# Mutating a nanobody against a Listeria grayi ABM domain protein

A phenylalanine on one helix of the target, the ABM domain-containing protein from Listeria grayi, presented its ring to a nanobody (VHH). The site around it combined helical residues, both polar and nonpolar, with aliphatic strand residues and a short loop.

Target sequence: MIFIQARLTVKTEKIDTFVEKAQSLIAASTAETGNVRYELVKAVDQPNVFYMLEQWQDAAAVASHNESAHFKGFSEQSAILLEANPEITLLQPLKEGNN

Starting nanobody: QVQLVESGGGLVQAGDSLRLSCAASGRIFFPGSEGWFRQALGKEREFVAVINWLEDRTYYTDSVKGRFTISRDNAKNTVYLQMNSLKPEDTAVYYCARSYNPLATEDNFGDRVDYWGQGTQVTVSS

Computed backbone of the complex, before any changes:
Amino acid sequence: MIFIQARLTVKTEKIDTFVEKAQSLIAASTAETGNVRYELVKAVDQPNVFYMLEQWQDAAAVASHNESAHFKGFSEQSAILLEANPEITLLQPLKEGNN
Amino acid sequence: QVQLVESGGGLVQAGDSLRLSCAASGRIFFPGSEGWFRQALGKEREFVAVINWLEDRTYYTDSVKGRFTISRDNAKNTVYLQMNSLKPEDTAVYYCARSYNPLATEDNFGDRVDYWGQGTQVTVSS
């Protein structure tokens, strides 16, 4: 079980376009076999800051996602939408659960 | 559009050190695998080193183990190859490479390189 948090700082004038593109990415990503969670959340006090919250079954699922057309397409468009490179954190649970 | 540009090559003597740098132009929005290949005159391009994001692991071809070290600086979008104890057989054009695959190893990094650099010459005289 792999958790990914991507902090995305969006150019203020590109927020609406970013959200639209992210919705397409989410729809395609949640359809992937190894995806458990793929959600965009917004920082309440920072209107141009978003987090993509991801959960994947294993490392192979993450690799398949990174190589997908929908992820590559979004990554290429992010060059003009984001103010900075994403801050991406790889997380693992302290205790493995079978919940 | 990502473009990779190598620097730090040159002419050195056996036993010397060089540090290669590979800078990415534009923003890079995927954590993947970054590495180096080299091509000696009249030979095929061969794998040298890779660092992958998902395992935070490095892999090297056997002939450079213990002498070369790959590293990256994500803030600068730059990957480095520190080359110590250089030998004449290290003479080659060195190419930076980047892949969306975040799990690349010495066995599969060359299977899918998404971005190539233009190369920098390293020449090691005896």

Numbering runs sequentially along each chain and follows no antibody scheme. Target residues are identified as such, and all others belong to the nanobody. Every structure and outcome here was computed, not measured.

That phenylalanine, target Phe71, initially met Phe30 from the binding loop CDR1 and Tyr100 from CDR3, while Trp53 and Leu54 of CDR2 reached the target's strands. Each mutant was built from the best design so far, called the reference, and compared with it.

## Leu54 to Phe and Tyr100 to Leu

With Leu54 changed to Phe and Tyr100 to Leu, predicted engagement of the target waned sharply. Leu54 had rested on target Ala59, Val62 and Leu90, and Tyr100 on target Asn66, Phe71, Lys72 and Ser75. The mutant could not be placed reliably, leaving no new contacts to explain the loss.

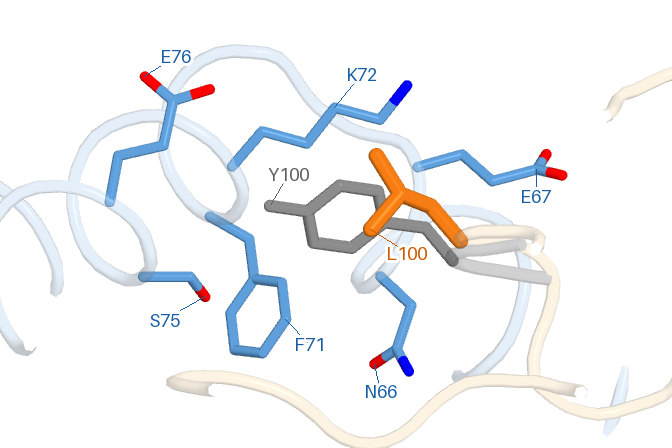
Tyr100 to Leu, overlaid on the reference pose, with the old side chain gray, the new one orange and target residues, including Asn66, Phe71 and Lys72, blue. These views use one predicted model apiece and draw its polar contacts as dashes; only those that persist from model to model count as bonds in the text.

## Tyr100 to Glu and Tyr115 to Leu

Computed binding strength for Tyr100 to Glu with Tyr115 to Leu seemed lower than for the reference. Glu100 only grazed target Asn66 and Lys72, and position 115 lost its faint contact with target Glu76. A carboxylate probably substituted poorly for a ring beside target Phe71, and a new hydrogen bond from Arg27 to the backbone of target Ser78 did not compensate.

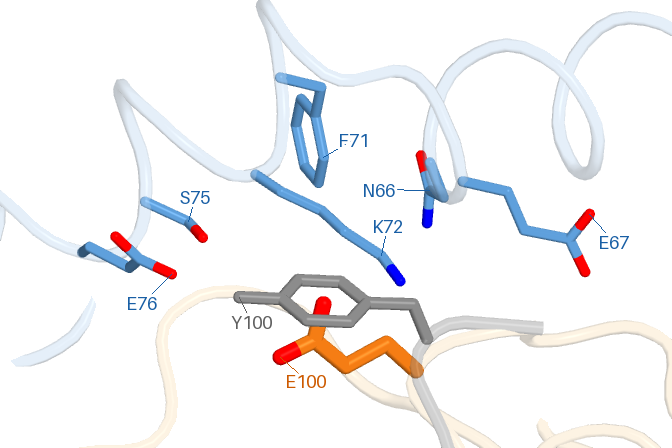
Tyr100 to Glu, with target Asn66, Phe71 and Lys72.

## Ile28 to Thr and Tyr100 to Arg

Engineering in Ile28 to Thr and Tyr100 to Arg gave the target a much looser predicted partner. No dependable pose emerged. Ile28 had only brushed target Asn85 and Pro86, so suspicion fell more on exchanging the well-packed tyrosine for a positive charge near target Lys72.

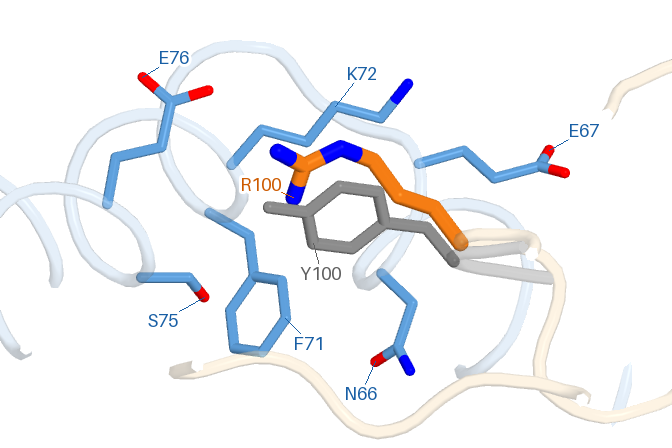
Tyr100 to Arg, overlaid on the reference pose, with target Phe71, Lys72 and Ser75.

## Pro102 to Gly and Leu103 to Asn

Modelled engagement weakened with Pro102 to Gly and Leu103 to Asn. Pro102 had lain against target Ala63 and Asn66, and Leu103 against target Ala59 and Ala63. Their replacements scarcely reached the helix, and Tyr100 lost its backbone hydrogen bond to target Asn66. Trading rigid proline for flexible glycine may have slackened the loop.

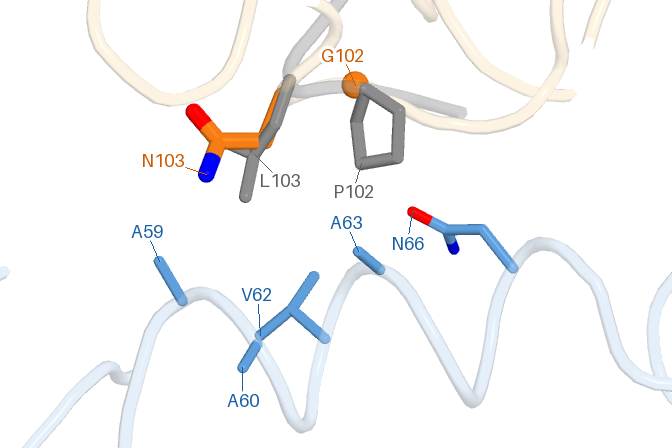
Pro102 to Gly and Leu103 to Asn, with target Ala59, Ala63 and Asn66.

## Phe30 to Leu and Leu54 to Phe

Predicted binding for Phe30 to Leu with Leu54 to Phe fell far below the reference. Leu30 still met target Phe71, but Phe54 left target Ala59 and Val62 and lay on target Leu90 and Gln92. The nanobody shifted, and Asp114 lost its salt bridge to target Lys72. Possibly the ring fitted poorly where leucine had sat.

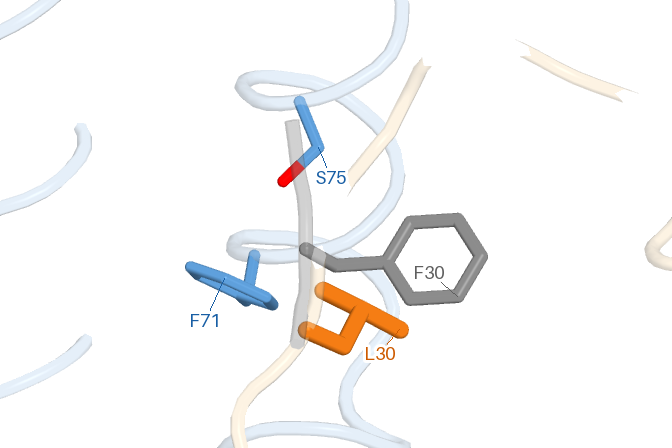
Phe30 to Leu, with target Phe71 and Ser75.

## Leu54 to Ile and Leu103 to Phe

Given Leu54 to Ile and Leu103 to Phe, the nanobody was expected to be a far looser partner. Both leucines had touched target Ala59, and the mutant found no convincing pose. Since both replacements were hydrophobic too, shape may have mattered: isoleucine branches nearer the backbone, and phenylalanine is bulkier.

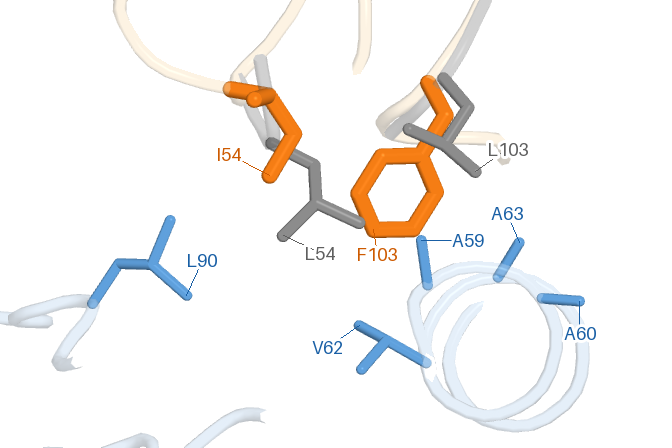
Leu54 to Ile and Leu103 to Phe, overlaid on the reference pose, with target Ala59, Val62 and Leu90.

## Tyr100 to Asn and Asp114 to Trp

Computed engagement dropped steeply with Tyr100 to Asn and Asp114 to Trp. Asn100 kept the backbone bond to target Asn66 and hydrogen-bonded to target Glu67, but left target Phe71. Trp114 lay against target Lys72 with no charge to pair with it. The pose moved, and Leu54 parted from target Ala59 and Val62.

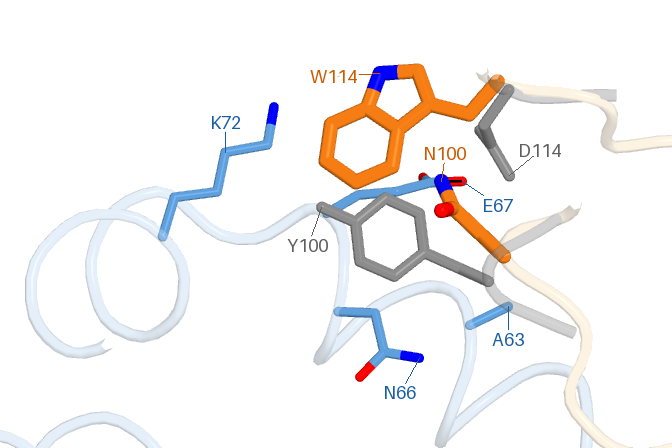
Tyr100 to Asn and Asp114 to Trp, with the reference overlaid on the new pose beside target Asn66, Glu67 and Lys72.

## Leu54 to Gln and Tyr100 to Gly

Modelled binding for Leu54 to Gln with Tyr100 to Gly seemed weaker than for the reference. Polar Gln54 merely skimmed target Gln92, while Gly100 retained only the backbone bond to target Asn66. Nonpolar packing had gone at both positions, which plausibly accounted for a shifted pose and the loss of Asp114's salt bridge.

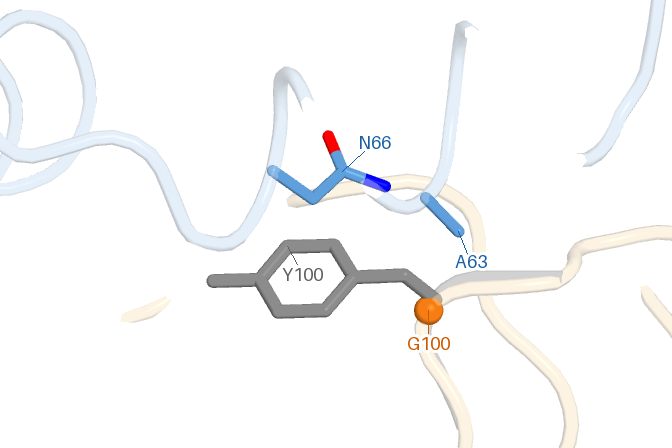
Tyr100 to Gly, with the reference overlaid on the new pose beside target Ala63 and Asn66.

## Phe30 to Tyr and Leu103 to Asn

Introducing Phe30 to Tyr and Leu103 to Asn made a looser predicted partner. Tyr30 kept target Phe71 and added target Ile4, Asn66 and Ile88, whereas Asn103 hardly reached target Ala59. Partly burying a hydroxyl may have carried a cost, as may the lost leucine packing, but the contacts did not settle which.

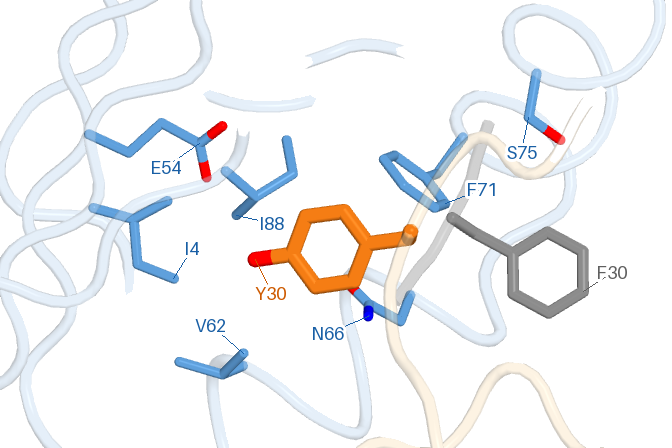
Phe30 to Tyr, with target Ile4, Asn66, Phe71 and Ile88.

## Phe29 to Leu and Pro31 to Phe

Predicted engagement intensified with Phe29 to Leu and Pro31 to Phe. Leu29 kept the old contacts with target Ser75, Ser78, Leu82 and Pro86 and added target Phe74 and Ala79, suggesting that a branched chain nestled better between helix and loop. Phe31, like the proline, touched target Ile88 and bonded through its backbone to target Asn66. Both mutations entered the reference, their separate contributions unknown.

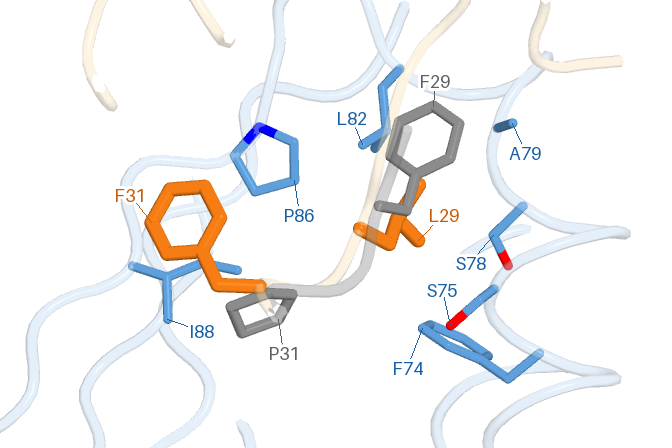
Phe29 to Leu and Pro31 to Phe, with target Phe74, Ala79 and Ile88.

## Phe31 to Trp and Asn101 to His

Computed binding strength for Phe31 to Trp with Asn101 to His seemed about level with the reference. Trp31 preserved the contacts with target Asn66 and Ile88, and His101 lay on target Glu67 as asparagine had, though Trp53 lost target Leu90. The larger side chains found no new partners and were not carried forward.

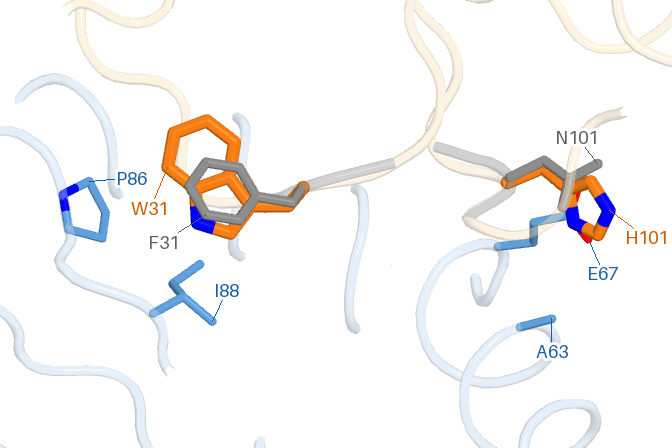
Phe31 to Trp and Asn101 to His, with target Glu67 and Ile88.

## Tyr100 to Thr and Asp114 to Tyr

With Tyr100 to Thr and Asp114 to Tyr, the target was predicted to find the nanobody a much looser partner. Thr100 hydrogen-bonded to target Glu67 but no longer covered target Phe71, Lys72 and Ser75. Tyr114 replaced the salt bridge to target Lys72 with simple packing. In CDR1, Leu29 slipped off target Ala79 and Leu82, and Phe31 lost its bond to target Asn66.

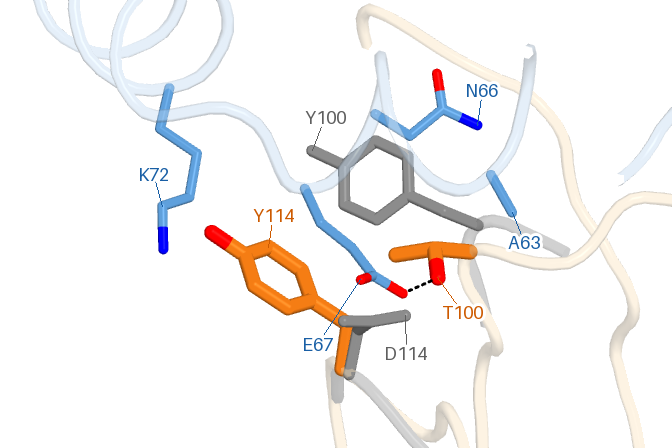
Tyr100 to Thr and Asp114 to Tyr, with the reference overlaid on the new pose beside target Asn66, Glu67 and Lys72.

## Arg27 to Lys and Gly32 to Glu

Modelled engagement waned greatly with Arg27 to Lys and Gly32 to Glu. Arg27 had hydrogen-bonded to the backbone of target Glu83, and Gly32 had lightly touched target Asn66. Glutamate may have needed room that glycine did not, but without a trustworthy pose this remained a guess.

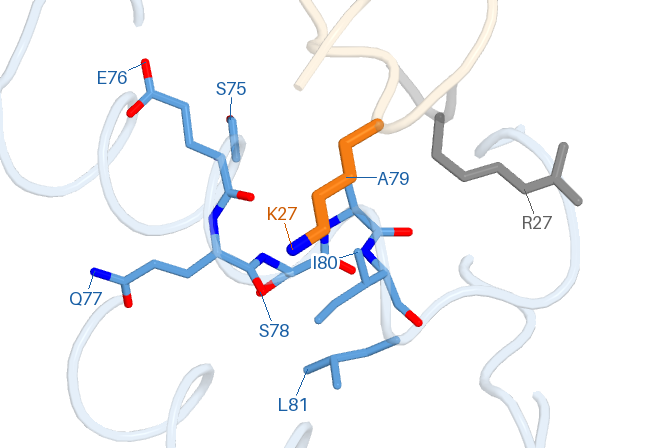
Arg27 to Lys, overlaid on the reference pose, with target Ser75, Ser78 and Ala79.

## Leu29 to Met and Tyr100 to Ser

Predicted binding for Leu29 to Met with Tyr100 to Ser was far weaker than for the reference. Met29 kept most of leucine's neighbours, exchanging target Ala79 for target Phe71. Ser100 retained its backbone bond but packed only against target Glu67, and both Arg27 and Phe31 lost hydrogen bonds. The missing tyrosine ring seemed the likelier cause.

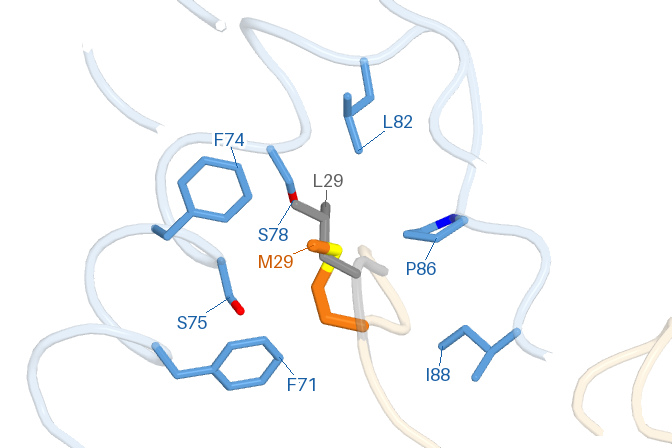
Leu29 to Met, with target Phe71, Phe74 and Leu82.

## Ile28 to Trp and Leu103 to Gln

Engineering in Ile28 to Trp and Leu103 to Gln gave the target a tighter predicted partner. Where isoleucine had skimmed the target's loop, Trp28 lay on target Ser75 and Ala79 and hydrogen-bonded to that serine. Leu29 gained target Phe71 and a backbone bond to target Ser75. Gln103 only brushed target Ala59 and Ala63, so gains in CDR1 probably outweighed thinner packing there. This mutant became the reference.

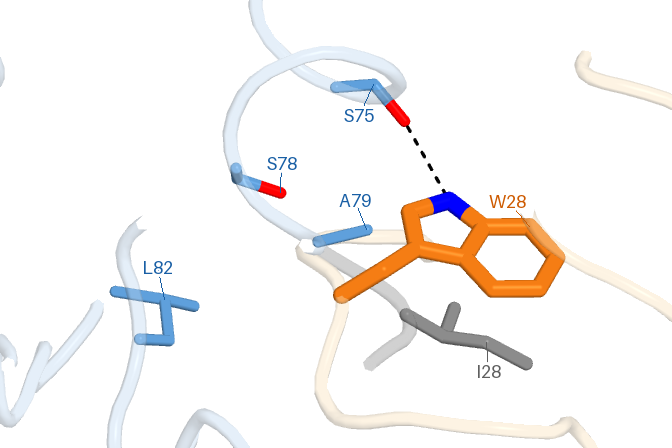
Ile28 to Trp, with target Ser75, Ser78 and Ala79.

## Trp28 to Ser and Pro102 to Tyr

Computed engagement fell heavily with Trp28 to Ser and Pro102 to Tyr. Ser28 kept target Ala79 but lost target Ser75. Tyr102 hydrogen-bonded to the backbone of target Ala59, while Trp53 lost target Ile4 and Leu54 lost target Ala59 and Leu90. The bulky tyrosine may have won its contacts at the expense of CDR2.

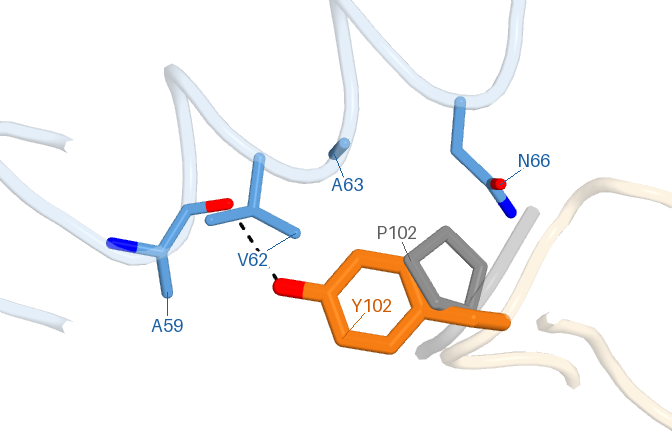
Pro102 to Tyr, with target Ala59, Val62 and Ala63.

## Gly26 to Asn and Arg27 to Tyr

Modelled binding strength for Gly26 to Asn with Arg27 to Tyr seemed higher than for the reference. Glycine had just grazed target Asn85, whereas Asn26 touched target Ala79 and hydrogen-bonded to its backbone. Tyr27 gave up arginine's bond to target Glu83 but lay along the target's loop from Leu82 to Asn85. Together these changes apparently outweighed a lost salt bridge between Arg112 and target Glu67, and both were carried forward.

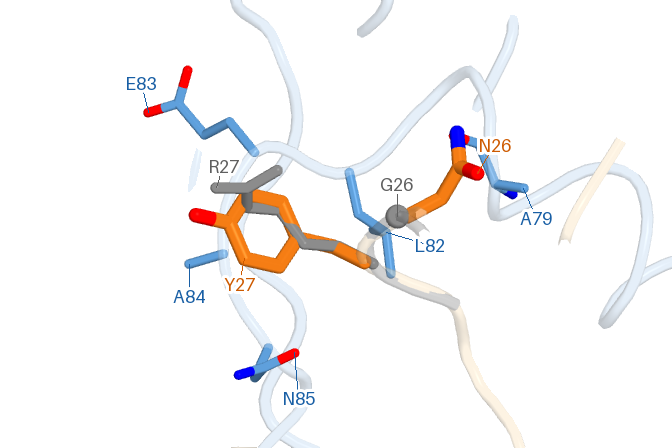
Gly26 to Asn and Arg27 to Tyr, with target Ala79, Leu82 and Glu83.

## Tyr27 to Leu and Phe30 to Ala

Tyr27 to Leu with Phe30 to Ala produced a far looser predicted partner. Leu27 packed only on target Asn85 and Pro86, and Ala30 made no lasting contact. Asn26 and Trp28 both left target Ala79. Phe30 had by then only skimmed target Ser75 and Ile88, so any contribution from its ring may have lain in shaping CDR1.

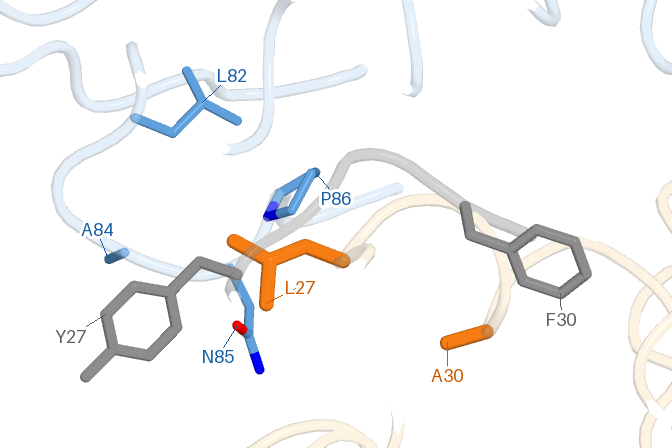
Tyr27 to Leu and Phe30 to Ala, with the reference overlaid on the new pose beside target Leu82, Asn85 and Pro86.

## Tyr27 to Arg and Gly32 to Ala

Predicted engagement declined sharply with Tyr27 to Arg and Gly32 to Ala. No reliable pose remained to inspect. Arginine had served at position 27 in earlier references, although beside Gly26, which pointed tentatively to Ala32. Even a methyl group might have crowded target Asn66 or disfavoured a backbone turn open to glycine.

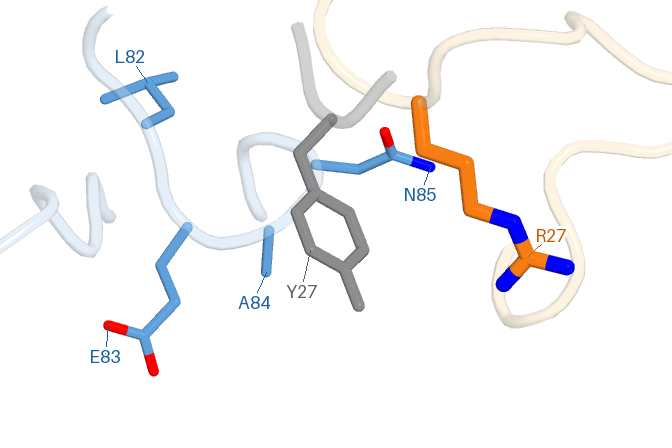
Tyr27 to Arg, with target Leu82, Glu83, Ala84 and Asn85.

## What this target wants from a binder

The best design overall: QVQLVESGGGLVQAGDSLRLSCAASNYWLFFGSEGWFRQALGKEREFVAVINWLEDRTYYTDSVKGRFTISRDNAKNTVYLQMNSLKPEDTAVYYCARSYNPQATEDNFGDRVDYWGQGTQVTVSS

It carried Gly26 to Asn, Arg27 to Tyr, Ile28 to Trp, Phe29 to Leu, Pro31 to Phe and Leu103 to Gln. Its predicted binding far exceeded that of the starting nanobody, and its interface was modelled with confidence.

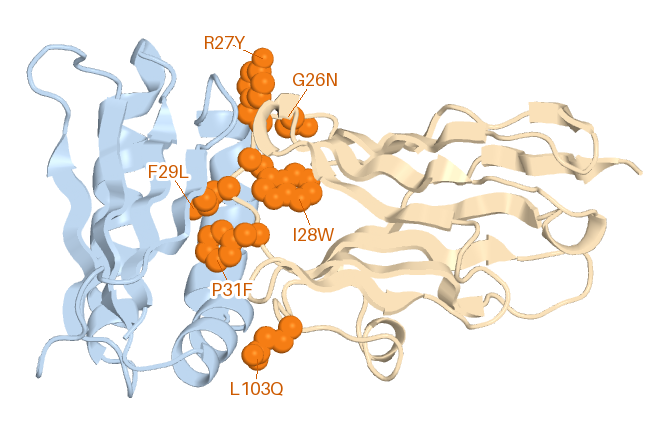
The whole final complex, with the target pale blue, the nanobody pale orange and side chains that differ from the start as orange spheres.

Because mutations came in pairs, preferences at single positions remained inferences. In CDR1, the predictions favored a hydrogen-bonding Asn26 and a broad Trp28 at target Ala79, aromatic Tyr27 along the target's loop, and aliphatic Leu29 against target Phe71, Phe74, Pro86 and Ile88. Position 31 accepted Phe or Trp, with its backbone bonded to target Asn66.

Elsewhere they favored keeping hydrophobic Trp53 on the target's strands, Leu54 at target Ala59 and Val62, compact Pro102 at target Ala63, and especially the Tyr100 ring across target Phe71, Lys72 and Ser75. Position 103 could be polar, at least as glutamine alongside Trp28.

The changes to avoid, on these predictions, were replacing Tyr100, Leu54, Pro102, Phe30 or the acidic Asp114, adding a side chain at Gly32, and gaining a new hydrogen bond at the price of established packing across several target residues.